The target is a phasin domain-containing protein.

Target sequence: MYTDIFKTFNDQTEKTFGPLYQYNQLVAKNFTALTNLQLEAARQYADIGLAQLQANSQIRDVQGLVASGAKQLETMTRISQQMIEDGKKLAELSQEFKAALESLAADANKG

Starting minibinder sequence: LMLAVAEGAIKNTKSNFNTDVALTNKILDDDDDDDDDDEKIRKEVKELEKKFKPAAAEAEELFDKLAKQMAELFDDYTSGPSKVFGSSSGSSSN

Folding the sequences together gives this model.
């Protein structure tokens, strides 16, 4: 029942507002890729934290504490590298979205 | 989600480093025998602090940039129709 009402509304507005429906599908696709990126990135940050926890369990003396401090410096650099990679992937998603949107707008003008 | 986990990772790494430095200094200070090995360790800790502070500041800057990129992407999701379809529509109802 709701599907019939929604379909009728889209059919009536297709010449004027049909691209809005396809825009929503484009956003949903791009958001799905963004969600997968966020999950993978969150996993990477969590793996960094797990490695720190495992290293902390092996600290036995002062030189172990110094080694742990050096590991924290390395870890901060690793987090920065991960954020740079995540930023590149976000930029790619943004460009893919904009390119697909331009293509959608061109098709809507033709049709 | 990733911003929250990334922020937590940065803060946790800062806390761990500060704890490592504080415990190291406390152990060295509580040890009454300040020999050459203790001074070498103190020097290593100082060098780590000098390197860690800028690394932490860079990570925080990258986090802010990443958050801005995320906000801009969501803004594009919500603003895109009016930019593209409003211009190409030409039949807006105002």

All structures and binding effects described here are predicted by computation, and none has been measured.

## Trial 1: F74Y

F74Y is predicted to improve binding. In the binder's second helix, Phe74 rests against the target's Phe31 and Leu34. Tyrosine keeps these contacts and adds a hydrogen bond to target Gln38, which loses its bond to the backbone of binder Leu1. The benefit probably comes from a hydroxyl that reaches a polar partner while the ring stays in its hydrophobic site. This variant becomes the template.

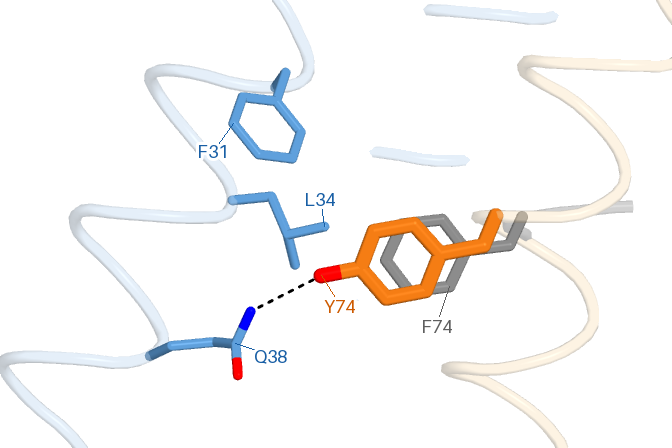
F74Y beside target Phe31, Leu34 and Gln38, with the old side chain gray, the new one orange and target residues blue. These views use one predicted model apiece and draw its polar contacts as dashes; the text goes by what most predictions agree on, which may be fewer bonds.

## Trial 2: I41V/E44M

I41V/E44M leaves predicted binding about the same. In the second helix, the smaller Val41 still meets target Val62, and Met44 takes over the glutamate's contact with target Val66. Methionine is the more hydrophobic partner for a valine, but the pair brings no evident advantage and is not kept.

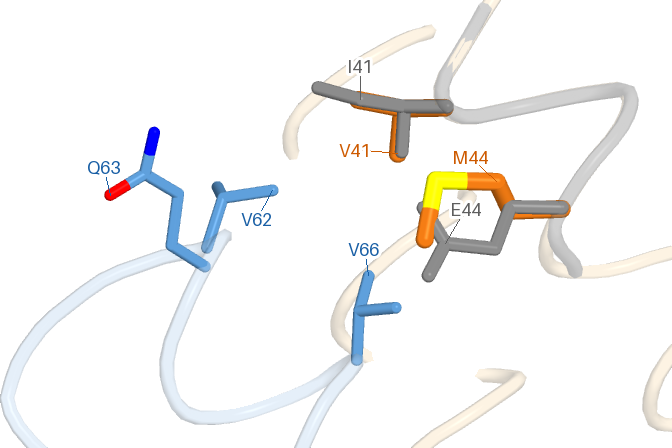
I41V/E44M with target Val62, Gln63 and Val66.

## Trial 3: E44R/A55P

The calculation is indifferent to E44R/A55P. Binder residue 44 touches target Val66 despite the charge reversal, presumably through the arginine's aliphatic stem. Pro55 lies against target Leu73 and Met76, which alanine only grazed, although proline can strain a helix. Binder Ile10 and Leu48 lose contact with target Ile79 and Gly69, respectively. The template is unchanged.

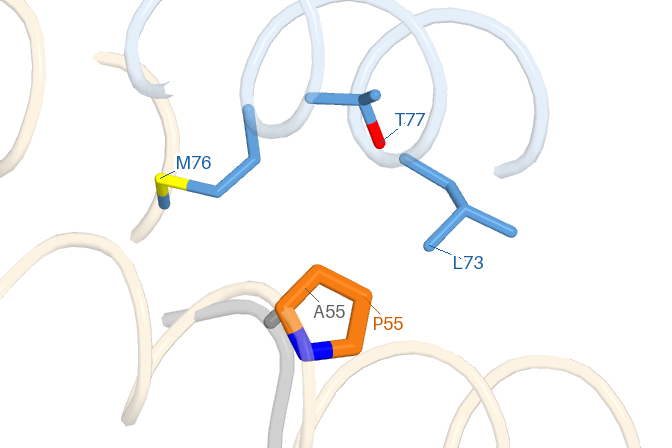
A55P with target Leu73, Met76 and Thr77.

## Trial 4: F52L/G80L

F52L/G80L is predicted to be harmless but no help. Binder Phe52 spans target Gln72, Leu73 and Met76, whereas leucine reaches only Leu73. Further along the second helix, Leu80 gains hydrophobic contact with target Phe97 and Leu101, where glycine offered almost none. Loss and gain may cancel, though neither swap is tested alone. Neither is retained.

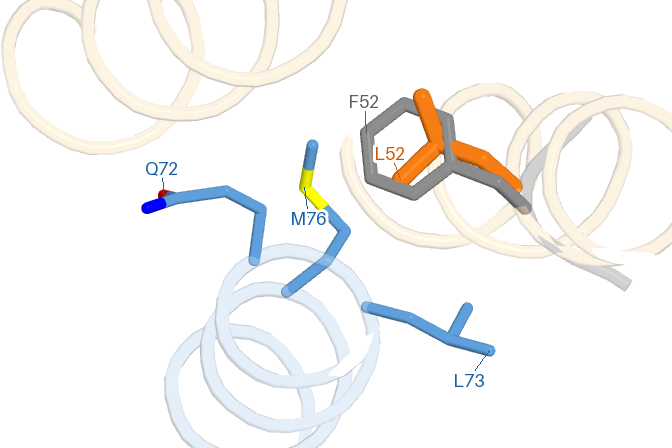
F52L with target Gln72, Leu73 and Met76.

## Trial 5: A6Y

A6Y makes little difference to predicted binding. In the first helix, Ala6 touches target Tyr45. The much larger tyrosine instead reaches target Ala41, Ile79, Gln82 and Met83 and hydrogen-bonds to Asp86. Binder Asn12 and Thr13, however, lose their hydrogen bonds to target Gln52, so the ring may gain its contacts at its neighbors' expense. Ala6 stays.

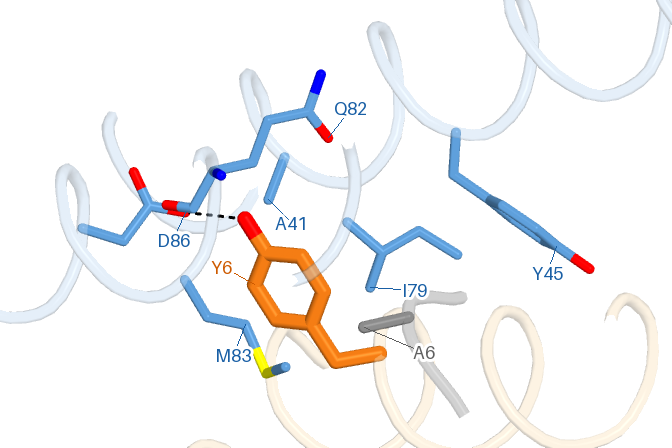
A6Y with target Ala41, Tyr45, Ile79, Gln82, Met83 and Asp86.

## Trial 6: A9G/A59S

A9G/A59S is neither favored nor disfavored by the calculation. Without its methyl group, binder residue 9 nearly loses touch with target Ile79. In the second helix, Ser59 keeps the alanine's contact with target Met76 and adds hydrogen bonds to that residue's backbone and to target Ser80. These may offset losses along the first helix, including the bond from binder Asn12 to target Gln52. The template keeps both alanines.

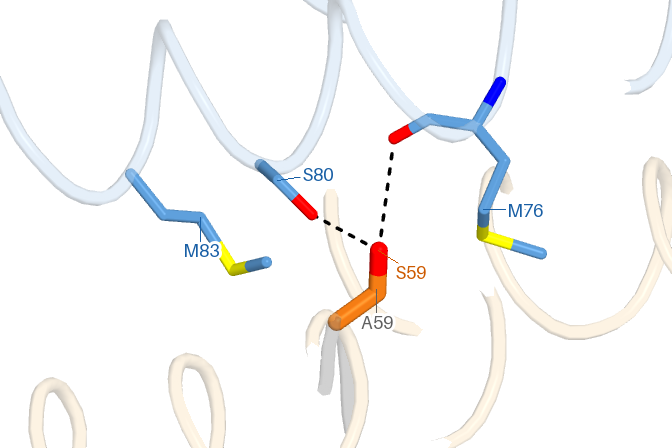
A59S with target Met76, Ser80 and Met83.

## Trial 7: I10V/Y77T

The I10V/Y77T variant is predicted to bind more weakly. Binder Ile10 touches target Met76, Ile79 and Met83, but the shorter valine reaches only Met76. Binder Tyr77 lies among target Val27, Asn30, Phe31, Leu34 and Phe97. Threonine preserves hydrogen bonds to target Tyr23 and Asn30 and the Phe97 contact, but gives up Val27, Phe31, Leu34 and the bond to the Asn30 backbone. Reduced hydrophobic burial is the likely cause, though it cannot be assigned to either swap. Both are discarded.

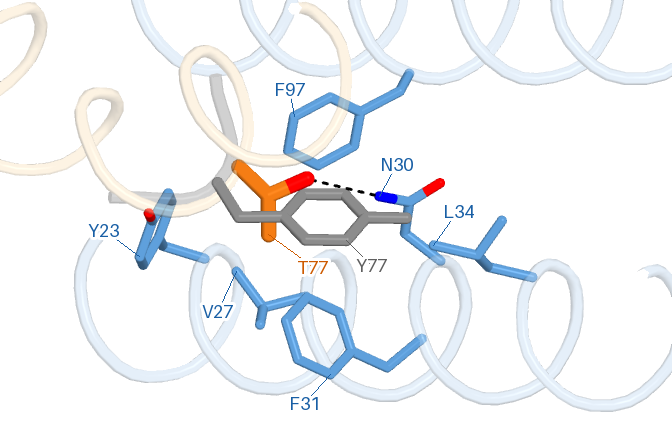
Y77T with target Tyr23, Val27, Asn30, Phe31, Leu34 and Phe97.

## Trial 8: V5A/T19R

V5A/T19R yields a better predicted binder. Both positions lie in the first helix. Ala5 keeps the valine's contacts with target Ala42 and Tyr45 but drops Ala46, while binder Ala9 now also meets Tyr45. Thr19 has no stable partner, whereas the longer arginine hydrogen-bonds to target Asn56. The new bond, an easier fit near Tyr45, or both could explain the gain. The pair enters the template.

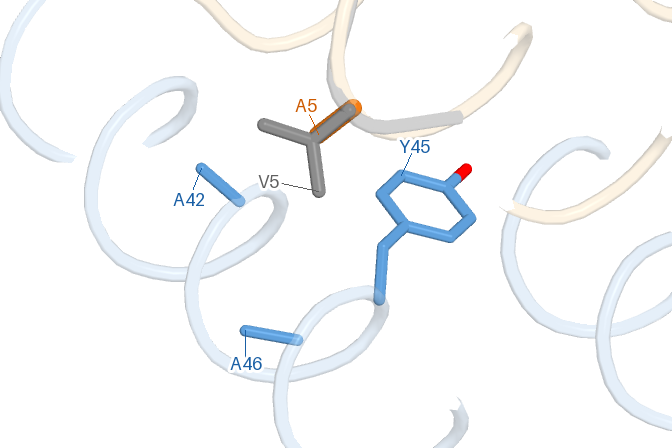
V5A with target Ala42, Tyr45 and Ala46.

## Trial 9: L62H

With L62H, predicted binding is essentially unchanged. Histidine occupies the leucine's place in the second helix, against target Ser80, Met83 and Ile84. This partly polar site appears to accept the more polar ring, but no hydrogen bond forms to reward it. Leu62 is retained.

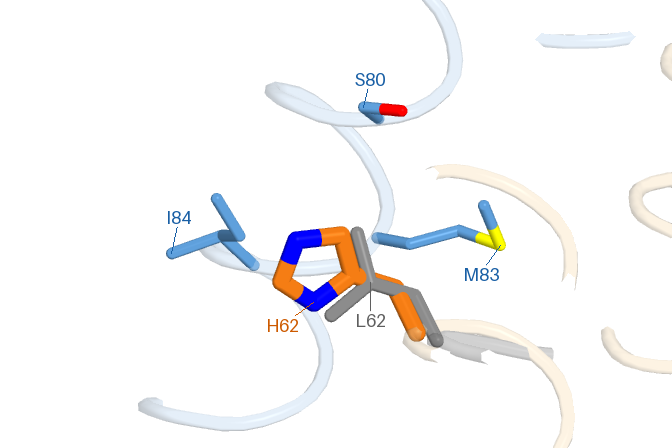
L62H with target Ser80, Met83 and Ile84.

## Trial 10: A9L

A9L is neutral in the calculation. Leucine keeps the alanine's contacts with target Tyr45 and Ile79 and extends to Ile48. Binder Ile10 regains target Ile79, while binder Ala5 loses target Ala42. Together with the glycine variant, this suggests that position 9 tolerates a range of sizes. The swap is not adopted.

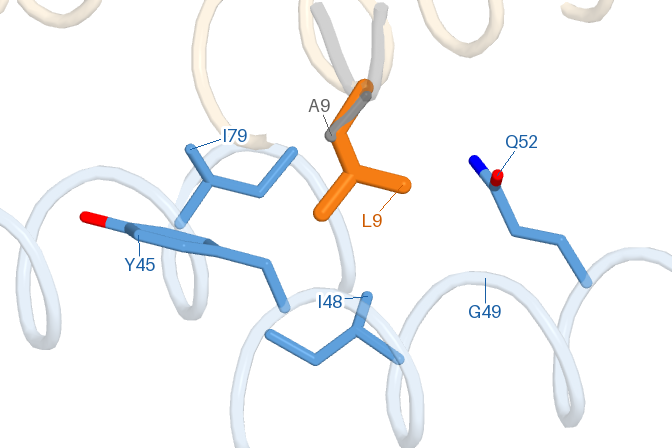
A9L with target Tyr45, Ile48, Gly49, Gln52 and Ile79.

## Trial 11: K51V/D76Y

Predicted binding holds steady with K51V/D76Y. In the second helix, Val51 touches target Leu73, as the lysine does. Tyr76 keeps the aspartate's contact with target Phe97, adds Lys98 and makes a backbone hydrogen bond to target Tyr23. Removing these charges in favor of more hydrophobic side chains earns no clear benefit, and the template stands.

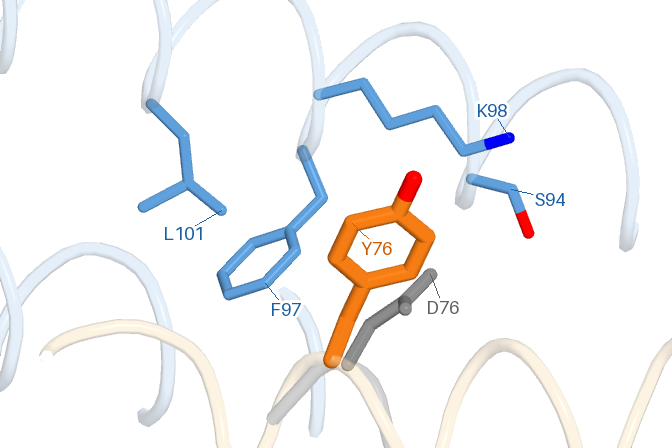
D76Y with target Ser94, Phe97, Lys98 and Leu101.

## Trial 12: P81F/S89P

The calculation favors P81F/S89P. Near the end of the second helix, Pro81 touches only target Tyr23. Phenylalanine also covers target Pro19 and Leu20, and its backbone hydrogen-bonds to Tyr23. Binder residue 89, in the terminal loop, has no lasting target contact as serine or proline. An aromatic ring covering a hydrophobic patch is the more plausible explanation, but an indirect effect of Pro89 cannot be excluded. Both swaps are carried forward.

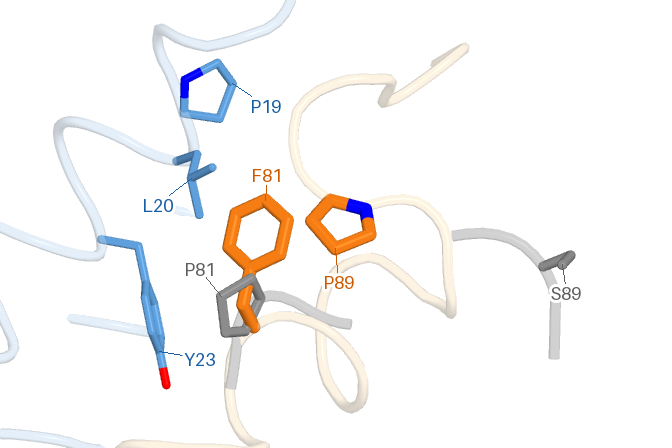
P81F/S89P with target Pro19, Leu20 and Tyr23.

## Trial 13: I41Y

I41Y has no appreciable predicted effect. Binder Ile41 touches target Val62, and tyrosine extends the contact to Gln63 and Val66. Since the valine variant also scarcely differs from its template, side-chain size seems to matter little at this end of the interface. Ile41 remains.

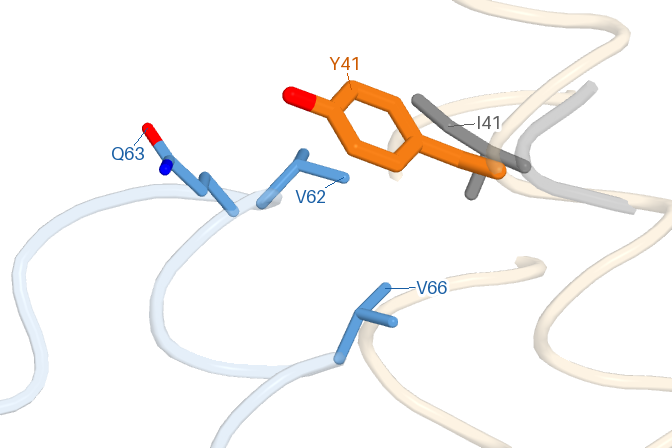
I41Y with target Val62, Gln63 and Val66.

## Trial 14: L1V

L1V is predicted to bind about as tightly as the template. The binder's N-terminal leucine leans on target Leu39 and Ala42, which the shorter valine only brushes, and binder Phe81 also loses target Leu20. The contacts do not explain why these losses go unpenalized. Leucine is kept.

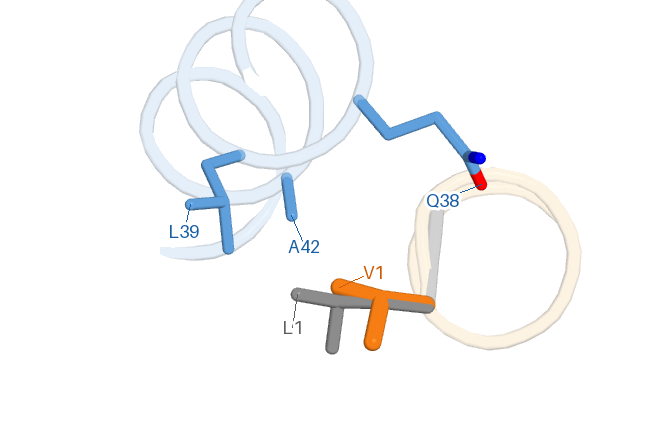
L1V with target Gln38, Leu39 and Ala42.

## Trial 15: A56F

The calculation rates A56F level with the template. Ala56, in the second helix, is almost out of reach of target Met76, and phenylalanine closes the gap. Aromatic rings pair well with methionine, but binder Ile10, Thr13, Phe52 and Ala59 already surround this one, perhaps leaving little to gain. The swap is set aside.

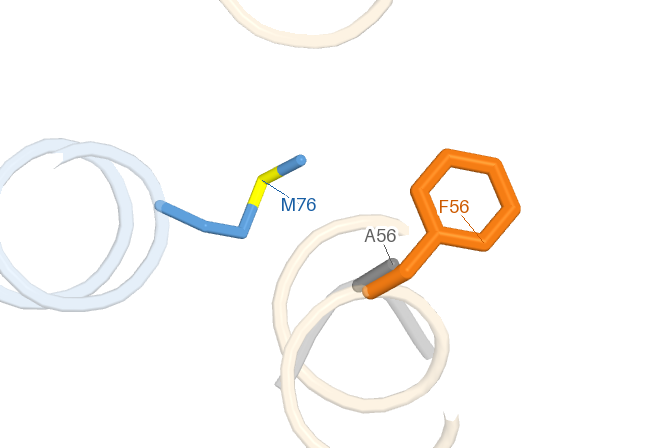
A56F with target Met76.

## Trial 16: L23R

L23R neither improves nor impairs predicted binding. In the first helix, arginine preserves the leucine's contact with target Leu65, probably through its hydrocarbon stem, and binder Ile27 gains contact with target Val62. Tolerance of a charge suggests a partly exposed position. The template keeps Leu23.

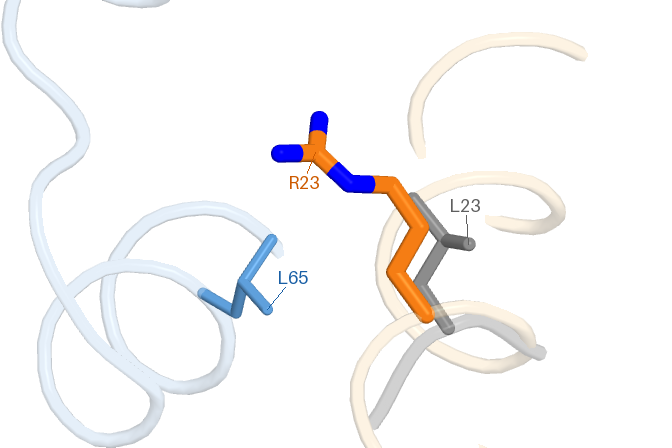
L23R with target Leu65.

## Trial 17: R19T/F81P

R19T/F81P gives a poorer predicted binder. Restoring threonine at binder position 19 removes the hydrogen bond to target Asn56. Restoring proline at 81 uncovers target Pro19 and Leu20 and removes that position's backbone bond to Tyr23. Because binder Ala5 and Pro89 are still present, the result supports a contribution from Arg19, Phe81 or both, without separating them. Both stay in the template.

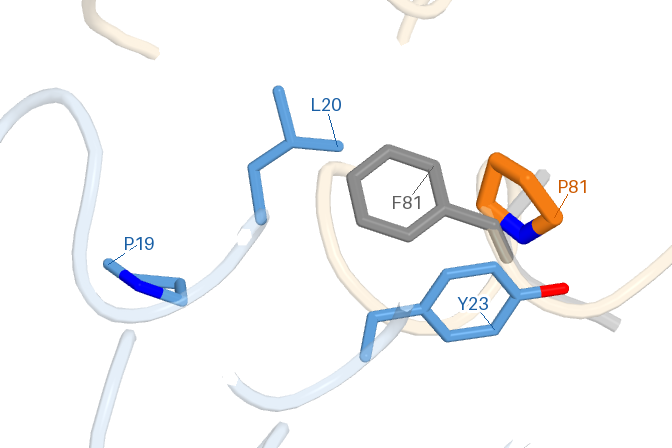
F81P with target Pro19, Leu20 and Tyr23.

## Trial 18: E44D/A55E

E44D/A55E is predicted to be harmless, with no gain. The shorter Asp44 no longer holds contact with target Val66. Binder Glu55 reaches target Leu73 and hydrogen-bonds to Thr77, where alanine makes little contact. The changes may balance, or both positions may matter little, as the earlier swaps there suggest. Neither is adopted.

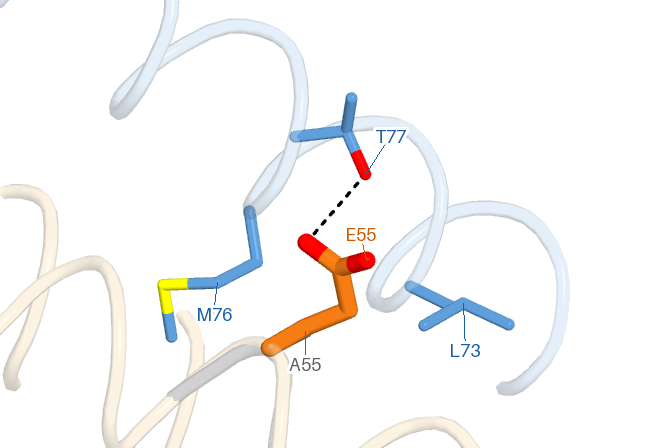
A55E with target Leu73, Met76 and Thr77.

## Final design and target preferences

The best design carries V5A/T19R/F74Y/P81F/S89P. It is predicted to bind far more tightly than the starting minibinder, and its interface is modelled with confidence.

Final sequence: LMLAAAEGAIKNTKSNFNRDVALTNKILDDDDDDDDDDEKIRKEVKELEKKFKPAAAEAEELFDKLAKQMAELYDDYTSGFSKVFGSSPGSSSN

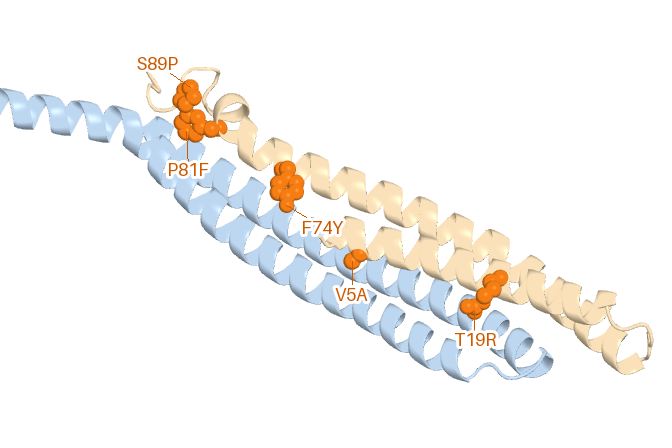
The whole final complex, with the target pale blue, the binder pale orange and side chains that differ from the start as orange spheres.

The predictions favor two helices presenting a long, mostly hydrophobic face, with aromatics toward the end of the second. Tyrosine at binder position 74, the only gain isolated by a single swap, covers target Phe31 and Leu34 while bonding to Gln38. With support only from paired swaps, the predictions also favor binder Tyr77 against target Val27, Phe31 and Leu34, Phe81 over target Pro19, Leu20 and Tyr23, and Ile10 against target Met76 and Met83. The same caveat applies to a small residue at binder position 5 and a long hydrogen-bond donor at 19, facing target Asn56. Binder Met2, Phe17, Leu66, Met70 and Leu73 supply further nonpolar contact in the model but are untested.

The calculation disfavors shrinking binder residues 10 and 77 together, or giving up both Arg19 and Phe81. Added bulk at binder positions 6, 9, 41 or 56 brings new contacts without a predicted gain, so side-chain size appears to pay only at particular sites on this target.